# Side-chain swaps in a minibinder for a peptidylprolyl isomerase

Our target is a peptidylprolyl isomerase from Hymenoptera.

Target sequence: MLLQTWKSADNIVRKDIINPGTFCKKPTECATCEVIIENINVTNASVHDLESKFNSEILNNRSKNTLTIGEANCEIDRQIERAIQMMMVSEKSLVTVDVLLEGIDNSLVIKFEITLNDVQPYKPIWEWTPEEKYSVALKYKEAGVGLFKEGRYVDAFHRFSKACKILITLEPIKDLELDKTLEKSNNVKALYRRGVAHGNLKDVEKAVADLKNAANLEPHNQTIKEQLSIYNVKLQEANQKFENMMRRMFKT

Starting binder sequence: MSEEEKEEKRKEILKILEKGSKKMIIEVFQKRKEEAGNDNLVLTEEDLKIVDKYTNLMISLVKSALD

Folding the sequences together gives this model.
């Protein structure tokens, strides 16, 4: 059940419904959305900086914007797309985006009102033909190359990553060829112990994976939740360090 | 900066990129398995070949942008 507030799992984006819309399918990848954006407020920067310094194509002070989901070229717009994908047609919501961007010491807190006026829907990605997947992936790759040539390396990486994510859906899934070792370790105790062992070996990704599986099997087990929380924080820190390295890697 | 220093930095950058891209690709692949209803998130050798394929694709895209 969706109440008046939605938050992204990483707490970067919050959406508070002002006027509910018509119950409908929410926008998906490649859907074209018409939005009205009003009352933009930002901390630690000016509203003008959103376009001029931070490359937002959505927060550009035009009263009406048409955008396509999946086409965001900057961090701010990527986060706005997340909020739009949680909206119904005719919904008006207050969106809060809290991002830490390169070149600032404190996060930007951006607030604005957004109305989703219209959606030209697109079919879901599992209905795309291989040709359609290649076409969209090529488009994202070309956008990434353009961003790279402009010196916008993190933004380019995100476009390249979206291209790869589309192409990965062409690979077969071996659902019926389960790893026999993991079948034996579906036991909650085995998953928990292996997850902690991975953590002690500093393999944070494998630790989170095993602990998450254990938590799914015993959702109310506090010990598992506590360990999962510890390693989720470490995983987030590692992901942030990687993003920072990508930014530094392309500056000299 | 000498040509040798530039080449050494380039090698180091590509190594870091390879690790980061592989991490991202593994996460995407594991999420795809989960969405398909597969409880087994440990990657098989065949899964790892796919991960390597797309890790190499990411490296290739960045290399082509570097000229």
């Amino acid at each position: 059940m969706l109440l008046q507030t939605w938050k992204s799992a990483d707490n970067i984006v919050r959406k508070d419904i002002i006027n509910p819309g018509t119950f409908c399918k929410k926008p998906t990848e490649c859907a074209t959305c018409e939005v009205i954006i009003e009352n933009i407020n930002v901390t630690n920067a000016s509203v003008h900086d959103l376009e001029s310094k931070f490359n937002s194509e959505i927060l550009n002070n035009r009263s009406k914007n048409t955008l396509t989901i999946g086409e965001a070229n900057c961090e701010i717009d990527r986060q706005i797309e997340r909020a739009i994908q949680m909206m119904m047609v005719s919904e008006k919501s207050l969106v809060t985006v809290d991002v830490l961007l390169e070149g600032i010491d404190n996060s930007l807190v951006i607030k604005f009102e957004i109305t989703l006026n219209d959606v030209q829907p697109y079919k879901p990605i599992w209905e795309w033909t291989p040709e359609e997947k290649y076409s969209v992936a090529l488009k994202y790759k070309e956008a990434g190359v353009g961003l790279f040539k402009e010196g916008r390396y993190v933004d380019a990486f995100h476009r390249f990553s979206k291209a790869c994510k589309i192409l990965i859906t062409l690979e077969p899934i071996k659902d019926l060829e389960l790893d026999k070792t993991l079948e034996k370790s579906n036991n909650v105790k085995a998953l928990y112990r292996r997850g902690v062992a991975h953590g002690n070996l500093k393999d944070v990704e494998k630790a989170v994976a095993d602990l998450k599986n254990a938590a799914n099997l015993e959702p109310h087990n506090q010990t598992i939740k506590e360990q999962l929380s510890i390693y989720n924080v470490k995983l987030q820190e590692a992901n942030q360090k990687f993003e920072n390295m990508m930014r530094r890697m392309f500056k000299t | 900066m000498s040509e040798e220093e530039k080449e050494e930095k380039r090698k180091e950058i590509l190594k870091i990129l390879e690790k980061g891209s592989k991490k991202m690709i593994i996460e995407v692949f594991q999420k795809r398995k989960e969405e398909a209803g597969n409880d087994n998130l440990v990657l098989t050798e065949e899964d790892l070949k796919i991960v390597d394929k797309y890790t190499n694709l990411m490296i290739s895209l960045v290399k082509s942008a570097l000229d």

Every structure and binding outcome here is a computed prediction, with nothing measured in an experiment.

## Asp39 to Phe

Each candidate is built on, and compared with, the best design so far, which we call the parent. We begin by swapping Asp39 to Phe in the binder's loop, where the aspartate has no lasting contact with the target.

In silico, this should leave affinity about the same. The binder shifts its position, but the ring only grazes the target's Asp179, probably burying too little surface to matter. We keep Asp39.

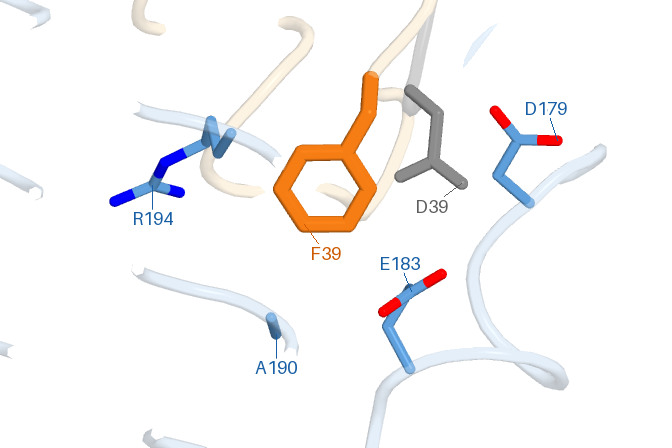
Asp39 to Phe, with the old side chain in gray, the new one in orange, and target residues Asp179, Glu183, Ala190 and Arg194 in blue. Here and below, any dashes link polar atoms that lie close in one sampled model; some don't hold up in repeat predictions, and the text doesn't count them.

## Arg32 to Ser

Now take Arg32 to Ser, on the binder's first helix. The arginine hydrogen-bonds to the target's backbone at Ile168 and Glu171, and lies against Ile168, Thr169 and Ile173.

If serine goes in, the predicted verdict is impaired binding. No reliable bound arrangement emerges, so we have no new contacts to inspect. Serine is presumably too short to reach that backbone, and Arg32 stays.

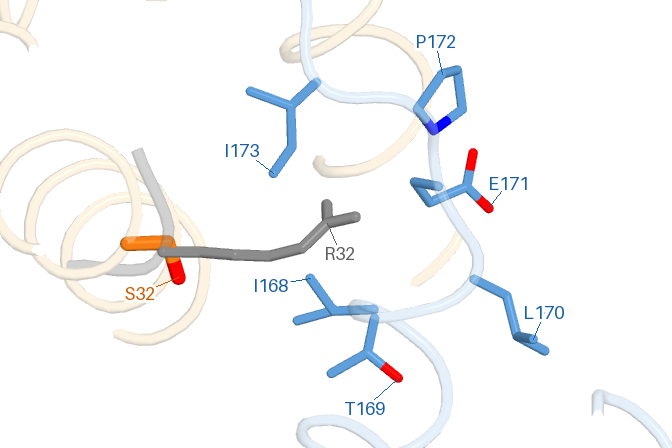
Arg32 to Ser, with the target's stretch from Ile168 to Ile173.

## Met58 to Phe

On the binder's second helix, we swap Met58 to Phe. The methionine rests on the target's Phe157, Phe160, Ser161 and Cys164.

Once the swap is made, the modelled interaction persists much as before. The ring keeps these partners except Ser161, while the binder's Leu61 loses touch with the target's Phe160. Either hydrophobic side chain seems able to cover this patch, and we keep methionine.

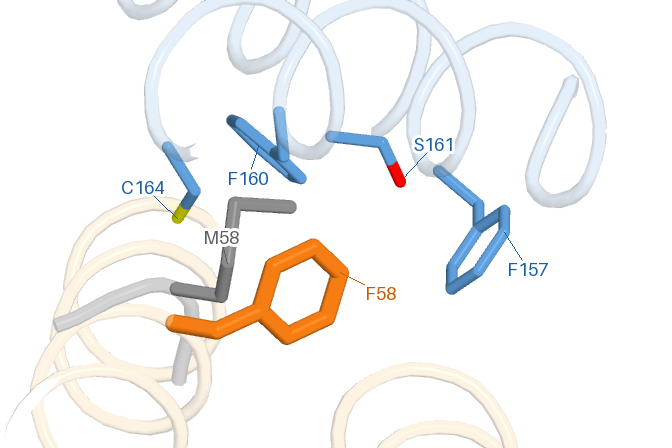
Met58 to Phe, with target residues Phe157, Phe160, Ser161 and Cys164.

## Arg32 to Trp and Ile50 to His

This candidate combines Arg32 to Trp with Ile50 to His. The arginine holds the target's backbone at Ile168 and Glu171, and the isoleucine, on the second helix, leans against that same Glu171.

In silico, the pair should lower affinity, and the binder cannot be placed with confidence. Tryptophan probably cannot reproduce arginine's hydrogen bonds, but histidine may also contribute to the loss. Neither swap goes forward.

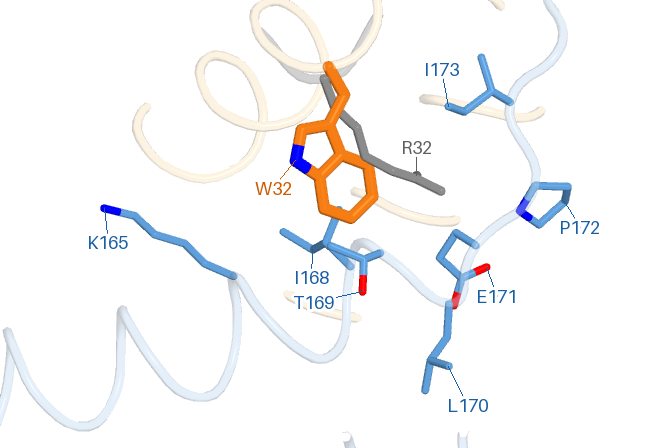
Arg32 to Trp, with target residues including Lys165, Ile168, Glu171 and Ile173.

## Met24 to Lys

Next comes Met24 to Lys. This first-helix methionine lies against the target's Ser161 and Lys165.

With lysine here, the computed verdict is poorer binding, with no dependable picture of the complex. A plausible reason is that a neutral packing group has become a positive charge beside the target's own Lys165. We retain Met24.

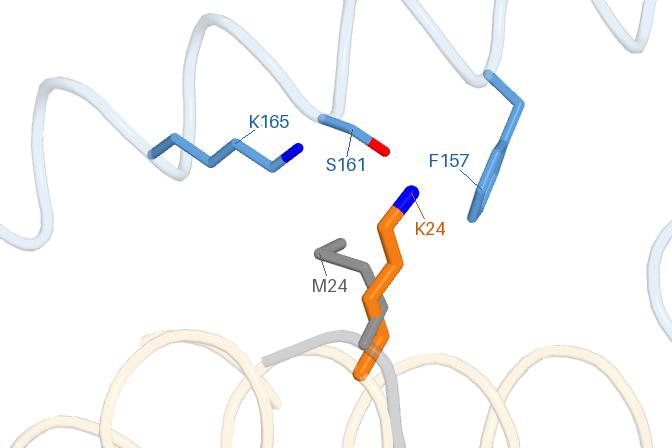
Met24 to Lys, with target residues Phe157, Ser161 and Lys165.

## Ile25 to Ala

One position along, we swap Ile25 to Ala. The isoleucine sits against the target's Ile168.

Once alanine is introduced, the predicted interaction weakens, and the binder's placement becomes uncertain. A methyl group likely leaves a gap where the hydrophobic side chains meet in the parent. Ile25 stays.

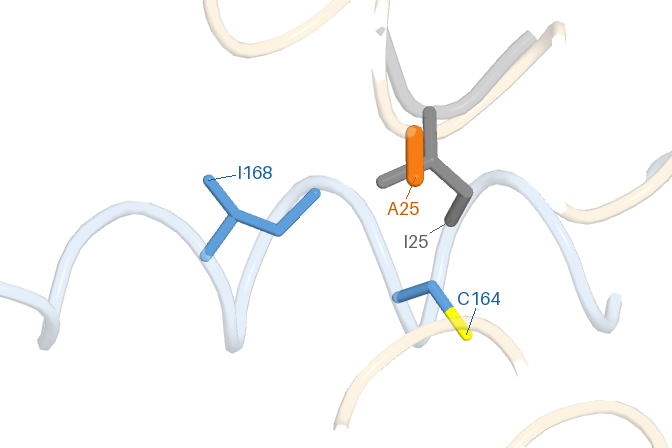
Ile25 to Ala, with target residues Cys164 and Ile168.

## Ile16 to Val

Still on the first helix, consider Ile16 to Val. This isoleucine has no consistent partner on the target.

In silico, the swap should make little difference to affinity. Valine finds no partner either, which may be why trimming it costs nothing evident. Elsewhere, a salt bridge appears between the binder's Glu46 and the target's Lys174, without clear benefit. The parent stands.

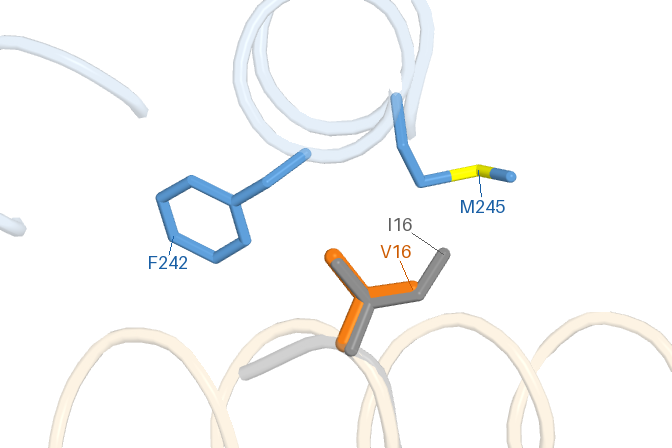
Ile16 to Val, with target residues Phe242 and Met245.

## Leu17 to Phe

Next door, we swap Leu17 to Phe. The leucine touches the target's Phe157.

If phenylalanine is introduced, the predicted verdict is a large improvement. The binder settles into a shifted position, with the ring against the target's Phe148, Tyr153, Phe157 and Phe160. The likely explanation is reach: a longer hydrophobic side chain extends into an aromatic cluster that leucine meets only at its edge. This candidate becomes the parent.

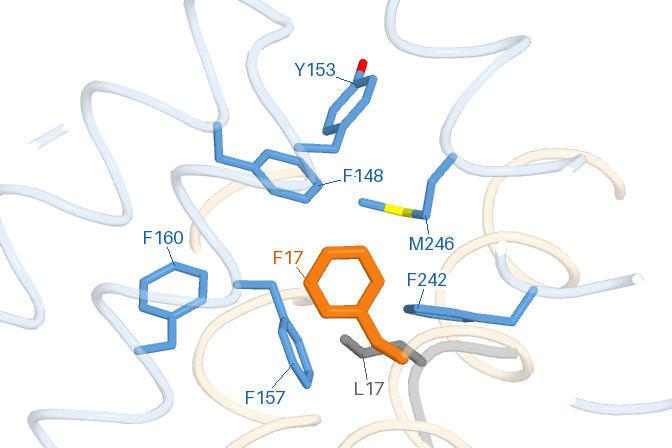
Leu17 to Phe, with target residues including Phe148, Tyr153, Phe157 and Phe160.

## Asn38 to Tyr

Back in the binder's loop, we have Asn38 to Tyr. The asparagine just brushes the target's Leu176.

With tyrosine in place, the modelled interaction holds about level. The ring lies against the target's Ile173 and Asp175, and the binder's Met58 picks up the target's Ser161. Perhaps contact between loops is too exposed or mobile to add much. We keep Asn38.

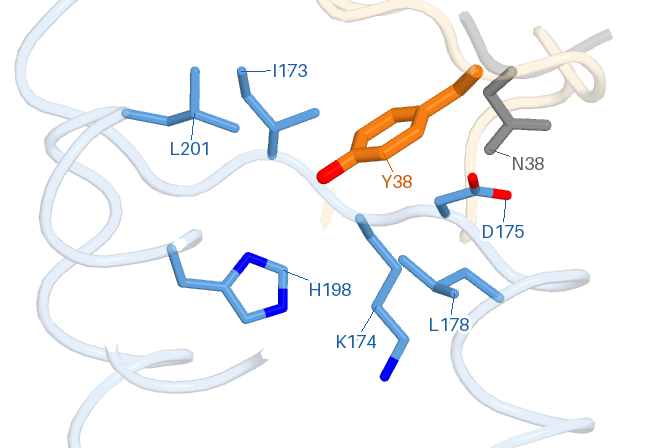
Asn38 to Tyr, with target residues including Ile173, Lys174 and Asp175.

## Phe29 to Val and Ser64 to Glu

Here we pair Phe29 to Val with Ser64 to Glu. The phenylalanine, on the first helix, contacts the target's Ile168, while the serine, on the second, has no regular partner.

In silico, these swaps should raise affinity. Val29 gives up the contact with the target, but Glu64 forms a salt bridge to the target's Lys141. The binder's Arg32 and Met58 also gain contact with the target's Thr169 and Ser161, respectively. The charge pair is a tempting explanation, although neither swap is tested alone. Both go into the new parent.

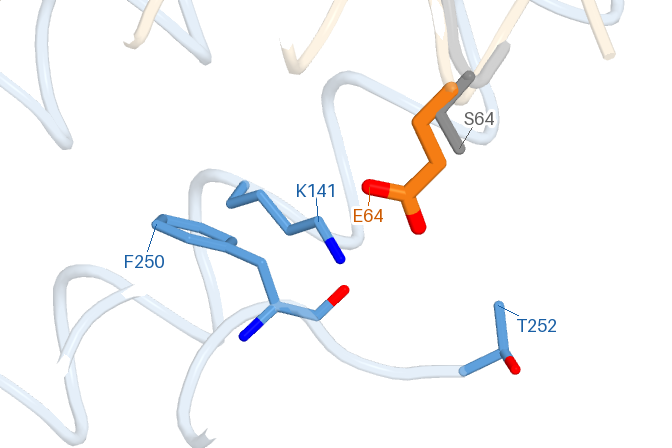
Ser64 to Glu, with target residues Lys141, Phe250 and Thr252.

## Asp39 to Tyr

We return to the loop for Asp39 to Tyr. The aspartate still makes no sustained contact.

If tyrosine goes in, the computed verdict is essentially no change. The ring skims the target's Leu178 and Asn213, and the binder shifts. Its Phe17 meets the target's Met246, its Lys23 hydrogen-bonds to Asn239, and its Leu41 meets Asn213, while its Arg32 leaves Thr169. As with phenylalanine, a ring here seems to find little to bury itself against. We leave the parent alone.

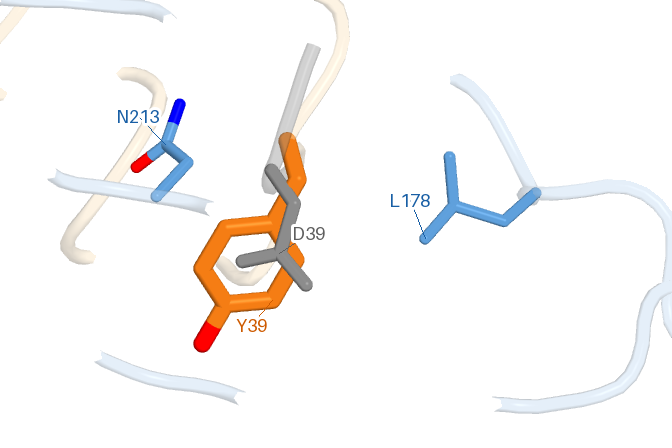
Asp39 to Tyr, with target residues Leu178 and Asn213.

## Glu45 to Asp

Now consider Glu45 to Asp, at a second-helix position with no stable target contact.

Once aspartate is introduced, the predicted interaction carries on much as it is. Asp45 keeps the charge and also stays clear of the target, which probably explains the result. The binder's Arg32 trades packing against the target's Thr169 for Glu171. We keep Glu45.

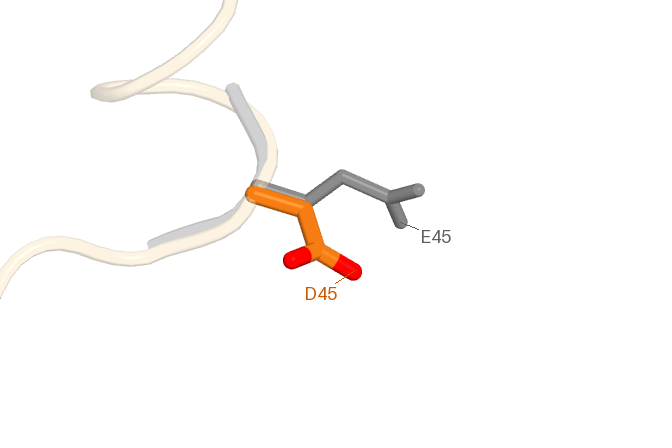
Glu45 to Asp, with no target residue near enough to be drawn.

## Tyr54 to Ala

Further along that helix comes Tyr54 to Ala. The tyrosine nestles against the target's Cys164, Leu167, Ile168 and Glu171, and hydrogen-bonds to Glu171 and the backbone of Leu167.

In silico, this should lower affinity sharply, and no trustworthy bound structure remains. Alanine removes both the ring and its hydroxyl, so we probably lose hydrophobic packing and polar anchoring together. Tyr54 stays.

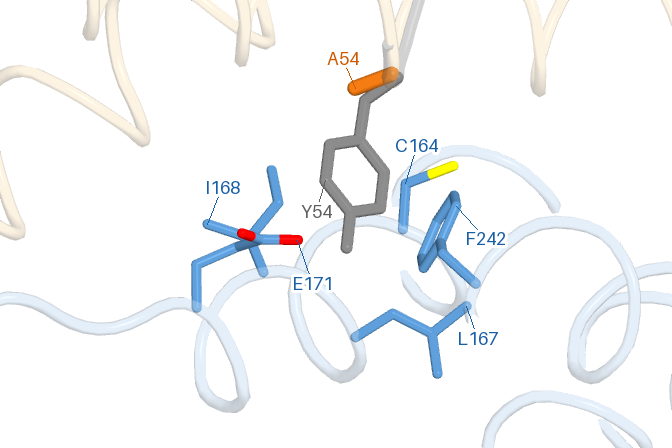
Tyr54 to Ala, with target residues including Cys164, Leu167, Ile168 and Glu171.

## Phe17 to Tyr and Glu46 to Leu

This candidate joins Phe17 to Tyr with Glu46 to Leu. In the parent, the phenylalanine touches the target's Phe148, Tyr153 and Phe157, and the second-helix glutamate has no steady partner.

With both introduced, the expected verdict is little change in binding. Tyr17 contacts the target's Phe148, Phe157, Phe160 and Phe250, and hydrogen-bonds to the backbone of Tyr153 and Phe157. Leu46 grazes the target's Asp175, and the binder's Tyr54 loses the target's Cys164. The new hydrogen bonds may merely repay the cost of taking a hydroxyl out of water, though the swaps could also offset each other. We carry neither forward.

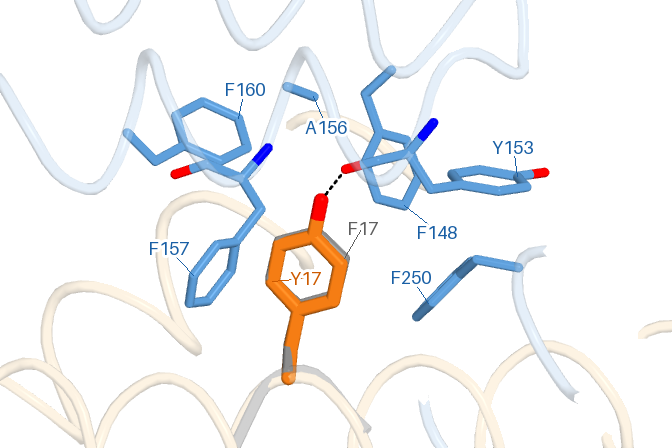
Phe17 to Tyr, with target residues including Phe148, Tyr153, Phe157 and Phe160.

## Leu61 to Trp

On the second helix, we swap Leu61 to Trp. The leucine touches the target's Lys141 and Phe160.

Once tryptophan is introduced, the modelled interaction strengthens. It keeps those partners and extends to the target's Ala163, Cys164 and Leu167. The binder's Val62 gains the target's Phe160, while the binder's Arg32 and Leu57 lose the target's Thr169 and Cys164, respectively. The broad indole ring likely covers nonpolar surface that leucine cannot span. This is our new parent.

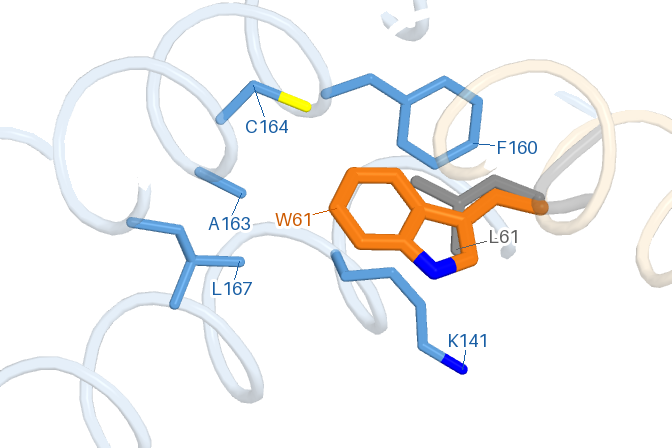
Leu61 to Trp, with target residues Lys141, Phe160, Ala163, Cys164 and Leu167.

## Phe17 to Met

Now take Phe17 to Met. The ring still sits among the target's Phe148, Tyr153 and Phe157.

In silico, this should not appreciably alter affinity. Methionine reaches the same residues as the binder shifts, with its Ile25 gaining the target's Cys164 and its Met24 losing the target's Lys165. That suggests length and hydrophobicity matter more here than aromaticity. We keep Phe17.

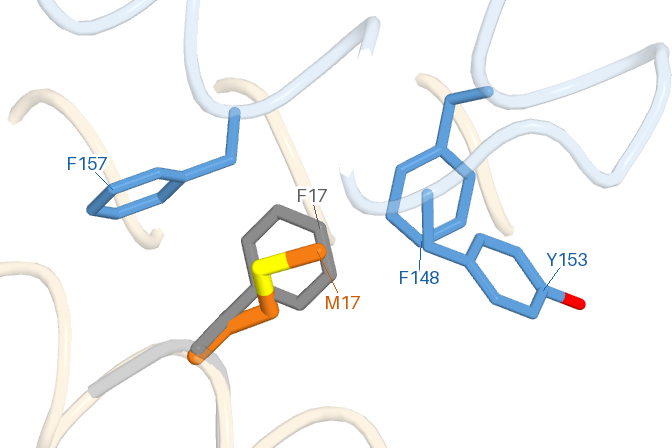
Phe17 to Met, with target residues Phe148, Tyr153 and Phe157.

## Val42 to Leu

In the binder's loop, we swap Val42 to Leu. The valine rests against the target's Leu191 and Asn213.

If leucine is introduced, the predicted verdict is no real change. It touches the same residues, so its extra carbon apparently adds little. A salt bridge also appears between the binder's Lys22 and the target's Asp203, without evident gain. Val42 stays.

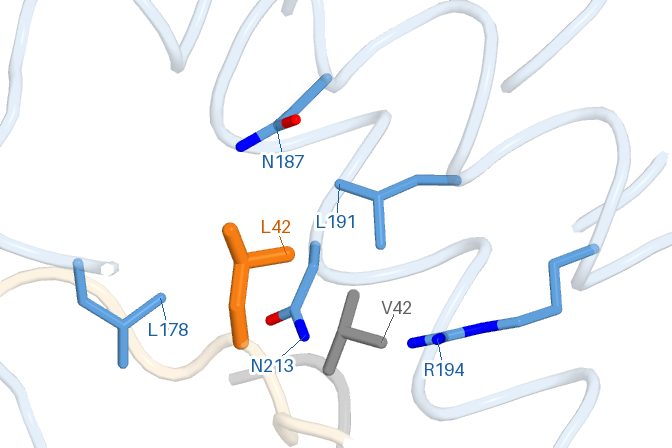
Val42 to Leu, with target residues including Leu191, Arg194 and Asn213.

## What this target wants from a binder

The best design carries Leu17 to Phe, Phe29 to Val, Ser64 to Glu and Leu61 to Trp. It is predicted to bind far better than the start, with a confidently modelled interface.

Its sequence: MSEEEKEEKRKEILKIFEKGSKKMIIEVVQKRKEEAGNDNLVLTEEDLKIVDKYTNLMISWVKEALD

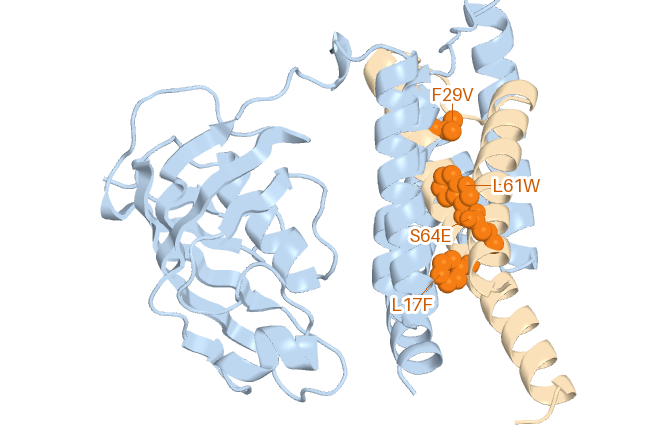
The whole final complex, with the target in pale blue, the binder in pale orange, and side chains that differ from the start as orange spheres.

The predictions favor generous hydrophobic coverage of the target's helical face. Binder position 17 needs reach into the cluster around the target's Phe148, Tyr153 and Phe157, where phenylalanine beats leucine and methionine does about as well as phenylalanine. Position 61 favors tryptophan's breadth, and position 58 accepts methionine or phenylalanine. Glutamate at 64, facing the target's Lys141, is favored together with valine at 29.

Around the target's Ile168 and Glu171, the predictions favor keeping the binder's Tyr54 and Arg32, which combine packing with hydrogen bonds to the backbone, supported by nonpolar side chains at 24 and 25.

They argue against small side chains at binder positions 25, 32 and 54, and against a positive charge at 24. Extra bulk at loop positions 38, 39 and 42 brings no predicted benefit, even when new contacts appear.